# Fitting a minibinder to ClpS

How do you grip a surface that mixes greasy side chains, polar loops and charges of both signs? Hydrophobic groups want cover, while polar groups need a partner to replace any water they lose. That is the problem posed by this site on ClpS, the bacterial ATP-dependent Clp protease adapter protein.

Target sequence: MIVAESTPRQKQSPQTAAQTQPAEAWRVVVLNDPVNRMSYVVMVLRRVFGFDEPRARQHMLQVHEQGRSIVWTGTREQAEAHLFSLHQWHLTAIIQADETS

Starting 91-residue minibinder: SKKEQRLILFLQLFKLLIKLLEKNGVDKKDIEELKEEYKEVKKTGEIPVKTAEHILKVIKKAKEINKNNPKVVRFLSVLEDEFEDLKKKVQ

Predicted structure:
């Protein structure tokens, strides 16, 4: 007797996950404080978030031009950990719930 | 909750503002009044509209005091926009 399944089960679509509440999304936001140099902001973003240089520079330019940049989105607990890290590096940052989610 | 989310944001911005004001020539009485209001909001978890209004008034004073320092004025303007938005949400 062959017990082979005709189709192996691939990834299930997360239909059961549709019954769970989405994780609350929290943003980590770097602000344009009047003290920190642009090159320092780039270095910290690379160290804390592992960004490559072009991506870190893009965020730094957003901070410079727009006053702020969203550098991370995820769970509140992880956002708080990133915030602590940014504060250890003396960047000005906040966390903020994603109001559109 | 939305109330908790607003409180978390408000307290972070308020603390940043107080530090900025201390470094940028704002009258000590204004700073001490804001520090007491910060402690009260942190203790009660409530954001009085009167506190948001006071913050905005002091920001306008700080912008005038620092009008020749564009980096400070720009940062104050970012904070001002955030506090205006938060004031609308607590009314």
């Amino acid at each position: 007797m062959i017990v082979a399944e005709s189709t192996p089960r691939q990834k299930q679509s997360p239909q059961t996950a549709a019954q769970t509440q989405p994780a609350e999304a929290w943003r980590v936001v770097v602000l344009n404080d009047p003290v920190n140099r642009m090159s320092y902001v780039v270095m910290v973003l690379r160290r804390v978030f592992g960004f490559d240089e072009p991506r870190a520079r893009q965020h730094m330019l957003q901070v410079h031009e727009q006053g702020r940049s969203i550098v991370w989105t995820g769970t509140r607990e992880q956002a708080e950990a990133h915030l602590f890290s940014l504060h250890q590096w003396h960047l000005t940052a906040i966390i903020q719930a994603d109001e559109t989610s | 909750s939305k109330k908790e989310q607003r409180l978390i944001l408000f307290l972070q911005l308020f603390k940043l503002l107080i530090k900025l004001l201390e470094k940028n020539g704002v009258d000590k009485k204004d700073i001490e009044e804001l520090k007491e209001e910060y402690k009260e909001v942190k203790k009660t978890g409530e954001i009085p509209v009167k506190t948001a209004e006071h913050i905005l008034k002091v920001i306008k004073k700080a912008k005038e005091i620092n009008k020749n320092n564009p980096k400070v004025v720009r940062f104050l303007s970012v904070l001002e926009d955030e506090f205006e938005d938060l004031k609308k949400k607590v009314q």

Every structure and binding outcome here is computed, not measured. The binder meets ClpS through helices 1 and 4. Each mutant is made from, and compared with, the best design so far, the baseline.

## I8L and V78P

What happens when the binder's I8, resting on the target's W26, becomes leucine, and V78, grazing the target's G67, becomes proline? Predicted affinity is far lower, and no reliable bound structure emerges. Proline probably disrupts helix 4, though its effect is not isolated.

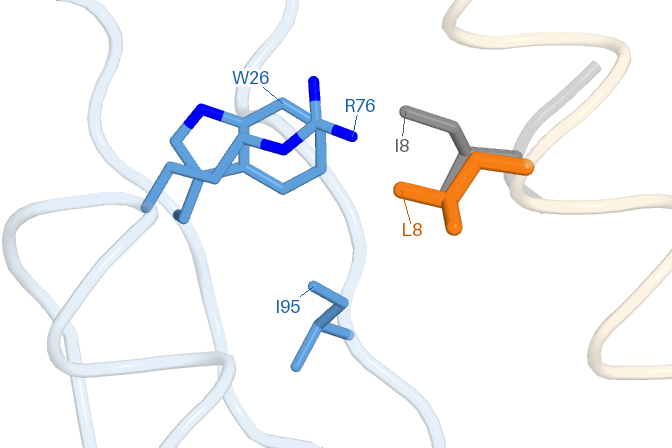
I8L near the target's W26, R76 and I95, with old side chains gray, new ones orange and target residues blue. In every panel, a dashed line is a polar contact in that particular model; the description keeps to bonds found in a majority of the models.

## L9R, F75L and K89Y

The binder's L9 brushes the target's I94 to Q96, F75 lies against its L31 to P34 stretch, and K89 pairs with its E99. How do arginine, leucine and tyrosine fare in their places? They are predicted to impair binding severely, leaving the placement uncertain. Lost ring contact and a lost salt bridge could both contribute.

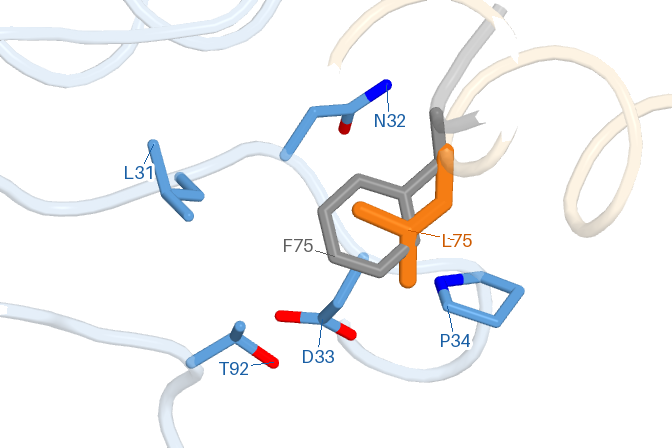
F75L beside the target's L31 to P34 and T92.

## Q5L, L9S and R74N

The binder's Q5 hydrogen-bonds to the target's E24 and touches its W26 and A97, L9 sits at the edge, and R74 has no lasting partner. What does changing all three do? The mutant is expected to be a much weaker binder, with no dependable docking. Leucine cannot keep Q5's hydrogen bond, but the blame cannot be assigned.

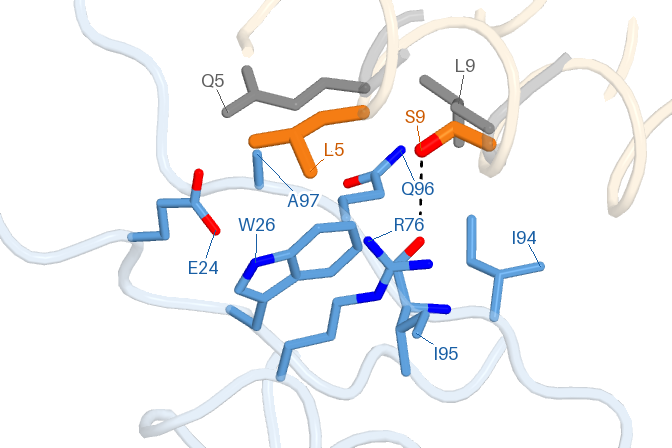
Q5L and L9S near the target's E24, W26 and I94 to A97.

## L9G

Does the binder's L9, which only skims the target's I94 to Q96, need a side chain? Glycine is expected to reduce affinity sharply, and the complex becomes uncertain. Such light contact hardly explains this. Glycine's flexibility may destabilize helix 1.

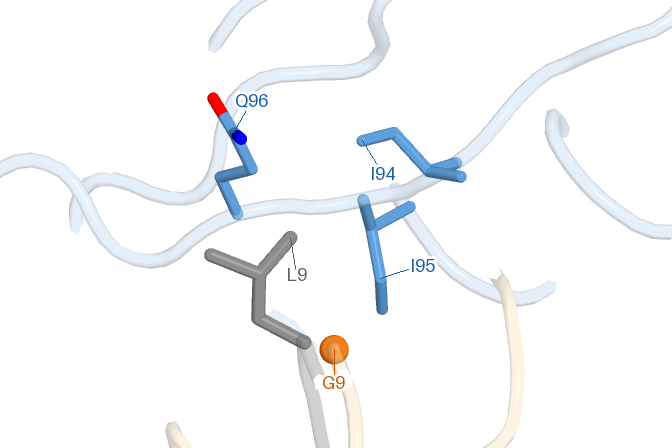
L9G opposite the target's I94, I95 and Q96.

## F75N and E82Y

On helix 4, F75 covers the target's L31 to P34 and E82 forms a salt bridge with its R68. Can asparagine and tyrosine stand in? Predicted affinity falls steeply, with no convincing arrangement of the chains. Giving up both a broad nonpolar face and a charge pair is the likely cost.

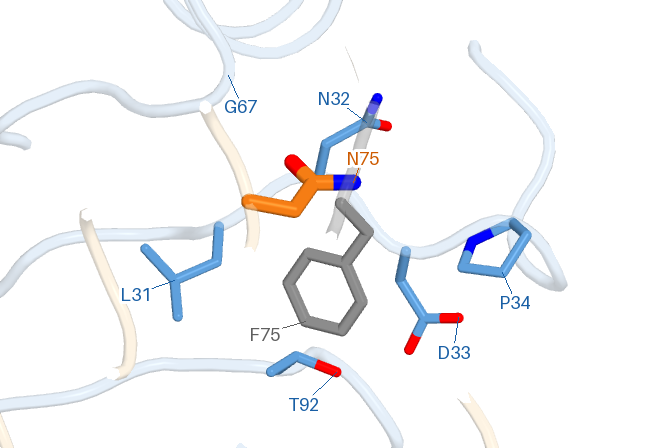
F75N among the target's L31 to P34, G67 and T92.

## F75Y

What if the binder's F75 ring, against the target's L31 to P34, simply gains a hydroxyl? The mutant is expected to be a weaker binder. Tyrosine keeps contact with D33 and P34 but loses L31 and N32, suggesting that the hydroxyl fits poorly and shifts the ring.

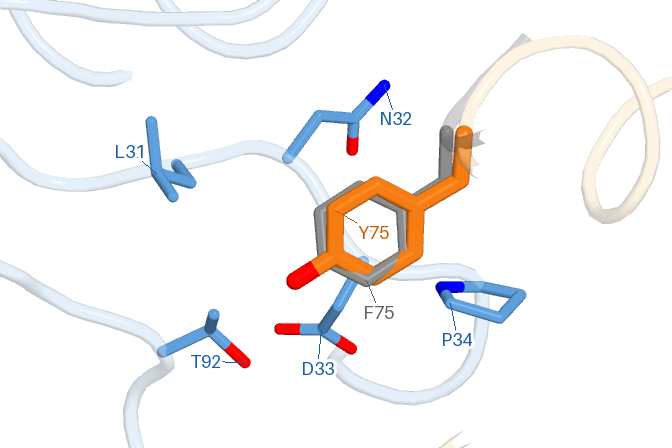
F75Y against the target's L31 to P34 and T92.

## Q5R and K28E

The binder's Q5 contacts the target's E24, W26 and A97, while K28 on helix 2 has no regular partner. What do arginine and glutamate bring? Predicted affinity is higher, and both mutations enter the baseline. R5 forms salt bridges with the target's E24 and E99 and still touches A97, while E28 stays out of contact. Charge pairing is a plausible reason, although neither mutation is tested alone.

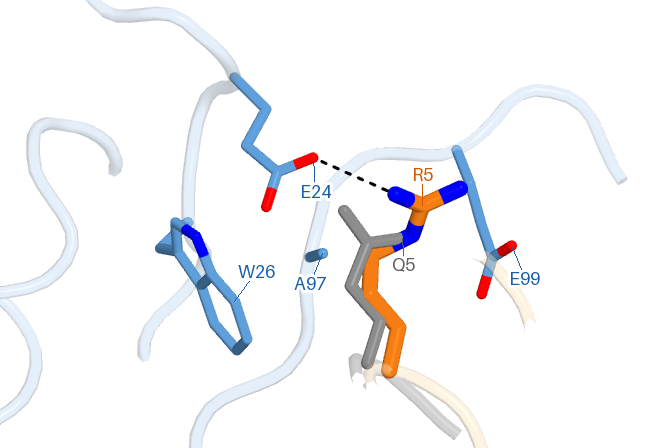
Q5R with the target's E24, W26, A97 and E99.

## F75Y alongside R5

With R5 in place, how does tyrosine compare with the binder's F75 on the target's L31 to P34? It is predicted to impair binding greatly. Y75 again reaches only D33 and P34, and R5 loses its salt bridge to the target's E99. A poor local fit may therefore shift the wider interface.

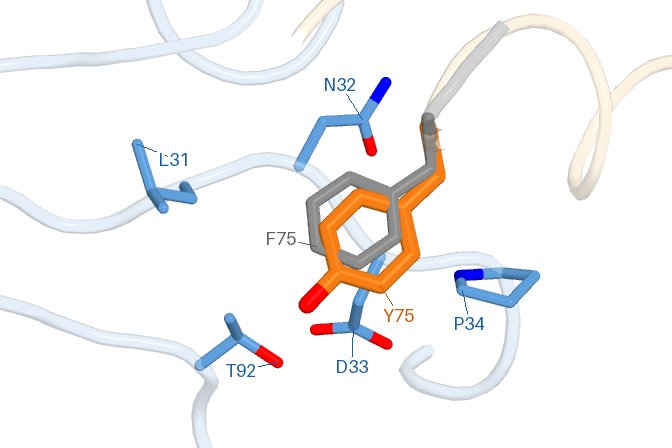
F75Y near the target's L31 to P34 and T92.

## L13H and F75I

The binder's L13 leans on the target's I94, and F75 on its L31 to P34. Will histidine and isoleucine serve? Predicted affinity is much lower, without a trustworthy binding mode. Histidine is polar for an isoleucine neighbor, and I75 probably cannot reproduce a flat ring.

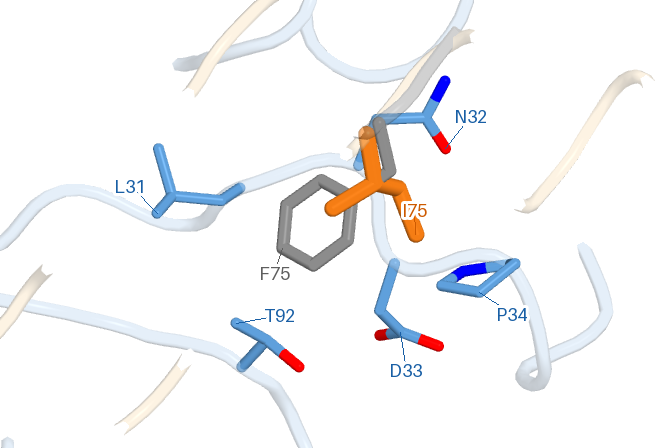
F75I, overlaid on the earlier design's pose, with the target's L31 to P34 and T92.

## Q12V, V72I and F75T

The binder's Q12 touches the target's I94 and hydrogen-bonds to its I95 backbone, while V72 and F75 share its P34. What about three beta-branched replacements? They are expected to reduce affinity heavily, and the docking is unresolved. Valine cannot make that hydrogen bond, and threonine offers far less surface than phenylalanine. Either could matter.

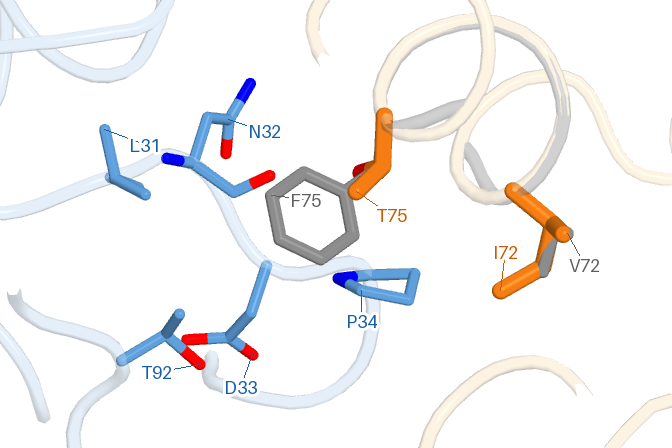
F75T and V72I, overlaid on the earlier design's pose, near the target's L31 to P34 and T92.

## R5M

The binder's R5 pairs with the target's E24 and E99 and touches its A97. How does a long, uncharged methionine do? The mutant is expected to be a far weaker binder. M5 lies against E24, W26 and A97 without salt bridges. One possibility is that its bulk covers the E24 carboxylate without compensating the charge.

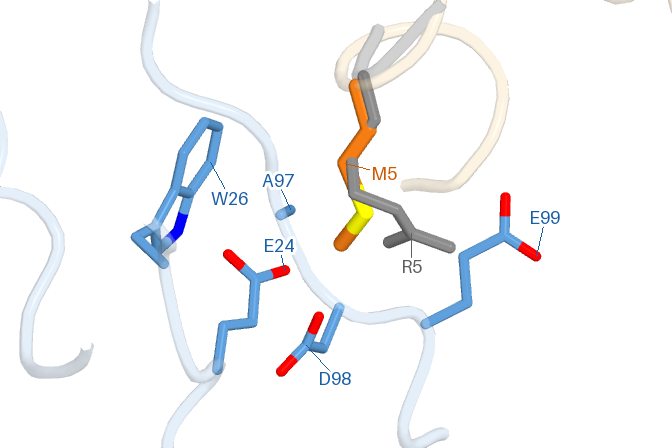
R5M among the target's E24, W26 and A97 to E99.

## V78T

The binder's V78 makes only glancing contact with the target's G67. What does swapping a methyl for a hydroxyl do? It is predicted to improve binding, and T78 joins the baseline. Threonine hydrogen-bonds to the target's N32, probably supplying a polar partner while preserving valine's shape.

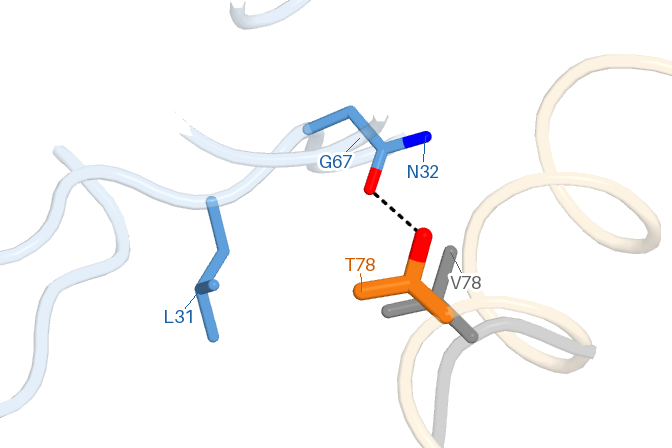
V78T beside the target's L31, N32 and G67.

## K2N, R5Y and F75R

In this baseline, K2 hydrogen-bonds to the target's S101 backbone, R5 pairs with its E24 and E99, and F75 reaches its T92 as well as L31 to P34. What follows from replacing all three? Predicted affinity drops drastically, and the model cannot place the binder reliably. A charge in the ring's position is one suspect among several.

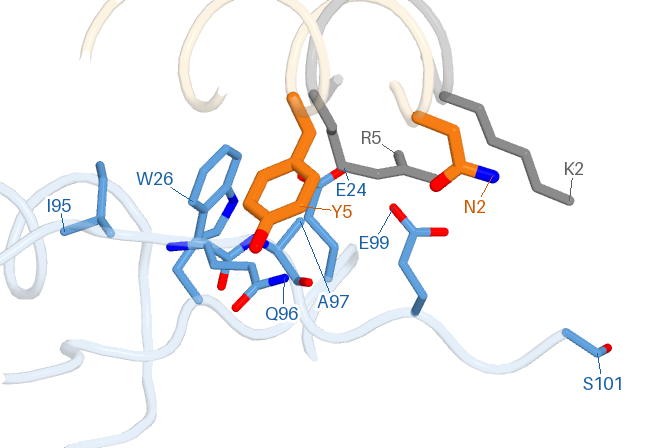
R5Y and K2N, overlaid on the earlier design's pose, near the target's E24, W26, E99 and S101.

## R74K

The binder's R74 now brushes the target's N32 and H64. Does another positive side chain make a difference? Predicted affinity is essentially unchanged, so the baseline keeps arginine. K74 hydrogen-bonds to the H64 backbone, but an exposed bond may gain little over hydration.

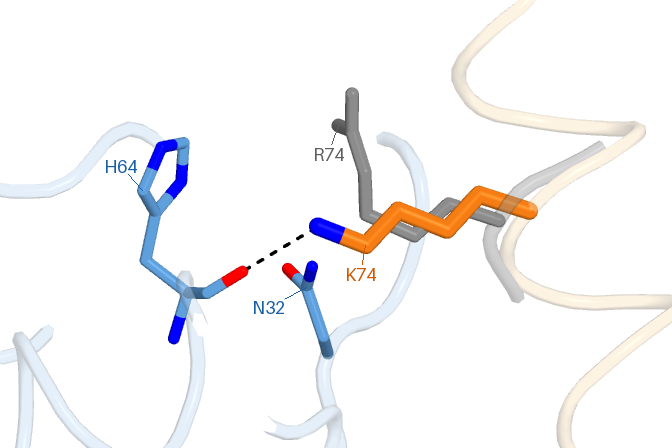
R74K near the target's N32 and H64.

## L16F, F75H and E82A

The binder's L16 and F75 both touch the target's T92, and E82 pairs with its R68. How do phenylalanine, histidine and alanine compare? They are predicted to impair binding badly, yielding no credible complex. Crowding at 16, a more polar ring at 75 and the missing salt bridge are all possible causes.

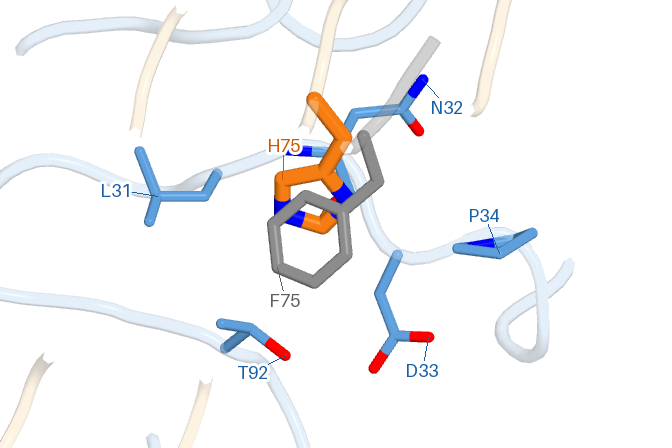
F75H beside the target's L31 to P34 and T92.

## E4Q, Q12V and F75Q

The binder's E4 pairs with the target's R76, Q12 bonds to its I95 backbone, and F75 covers its L31 to P34. What if all three change? Expected affinity is far lower, and the binder's position is uncertain. Removing a charge, a hydrogen-bonding group and a ring probably weakens both contacting helices.

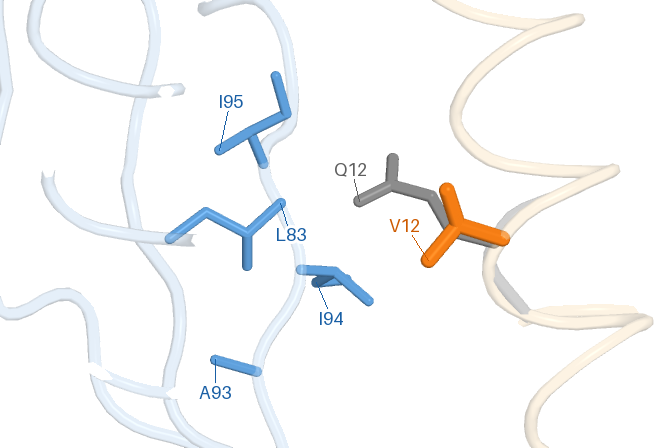
Q12V, overlaid on the earlier design's pose, with the target's L83 and A93 to I95.

## E4Q, L9D and L13K

Along helix 1, E4 meets the target's R76, L9 now rests on its Q96, and L13 on its I94. How does redistributing charge play out? The mutant is expected to be a much weaker binder, with no settled orientation. Charged replacements for the leucines would likely be costly to bury, and Q4 cannot form a salt bridge.

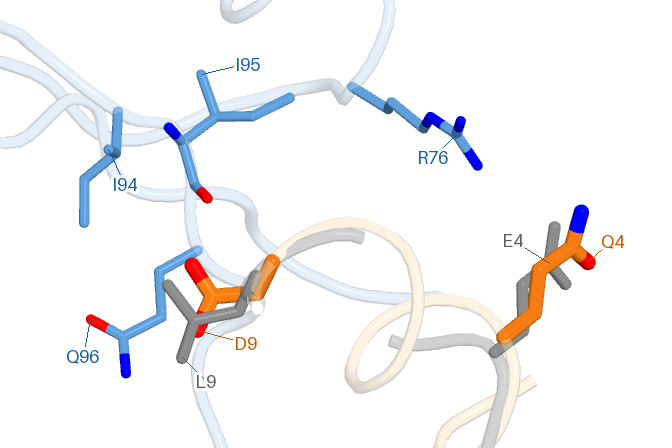
L9D and E4Q, overlaid on the earlier design's pose, near the target's R76 and I94 to Q96.

## R5A, L16I and R74K

The binder's R5 contacts the target's E24, E99, W26 and A97, L16 touches its T92, and R74 skims its N32 and H64. What do alanine, isoleucine and lysine do together? They are expected to enhance affinity, and all three are kept. A5 touches just W26, I16 stays on T92, and K74 bonds to the H64 backbone.

R74K alone made no real difference, which points to the other mutations or the combination. The contacts do not explain the gain, but R5's salt bridges are evidently dispensable here. Unlike methionine, alanine may leave E24 free to stay hydrated.

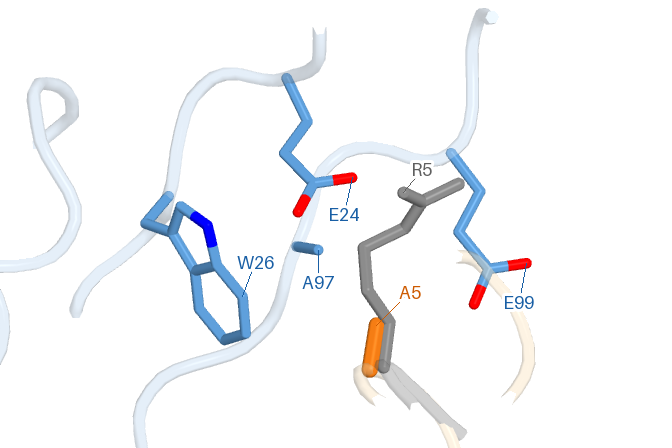
R5A facing the target's E24, W26, A97 and E99.

## The resulting design

That mutant is the best overall: SKKEARLILFLQLFKILIKLLEKNGVDEKDIEELKEEYKEVKKTGEIPVKTAEHILKVIKKAKEINKNNPKVVKFLSTLEDEFEDLKKKVQ

It differs from the start by Q5A, L16I, K28E, R74K and V78T. Its predicted affinity is far higher, and its interface is modelled with confidence, although T78's hydrogen bond to the target's N32 is not among its contacts.

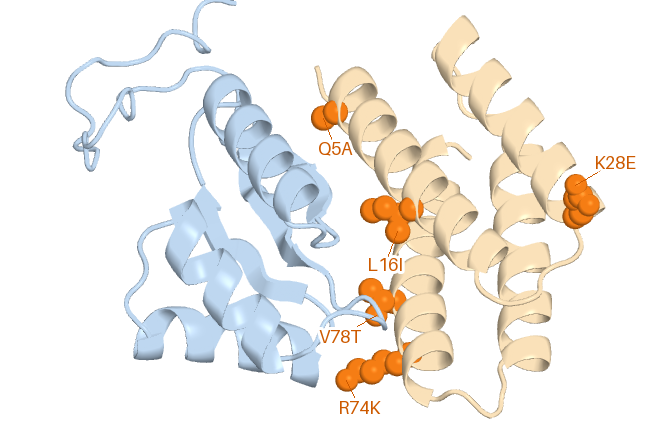
The final complex, with ClpS pale blue, the binder pale orange and side chains that differ from the start as orange spheres.

## What ClpS wants from a binder

On helix 4, the predictions favor phenylalanine at 75 against the target's L31 to P34, with the binder's K71, V72 and helix 1 residue L20 also meeting P34. Every mutant that replaces F75 fares worse, though only tyrosine is tested alone. Threonine is preferred to valine at 78, and either lysine or arginine suits 74.

On helix 1, they favor aliphatic side chains at 8, 9, 13 and 16, facing the target's W26, Q96, I94 and T92 respectively, plus glutamine at 12 for its I95 backbone. Position 5 accommodates arginine or alanine in the combinations tried. The binder's E4, E82 and K89 complement the target's R76, R68 and E99, though their individual contributions remain untested.

The predictions argue against tyrosine at 75, methionine at 5 and glycine at 9. Less directly, they discourage proline within helix 4 and charges in place of the nonpolar contacts.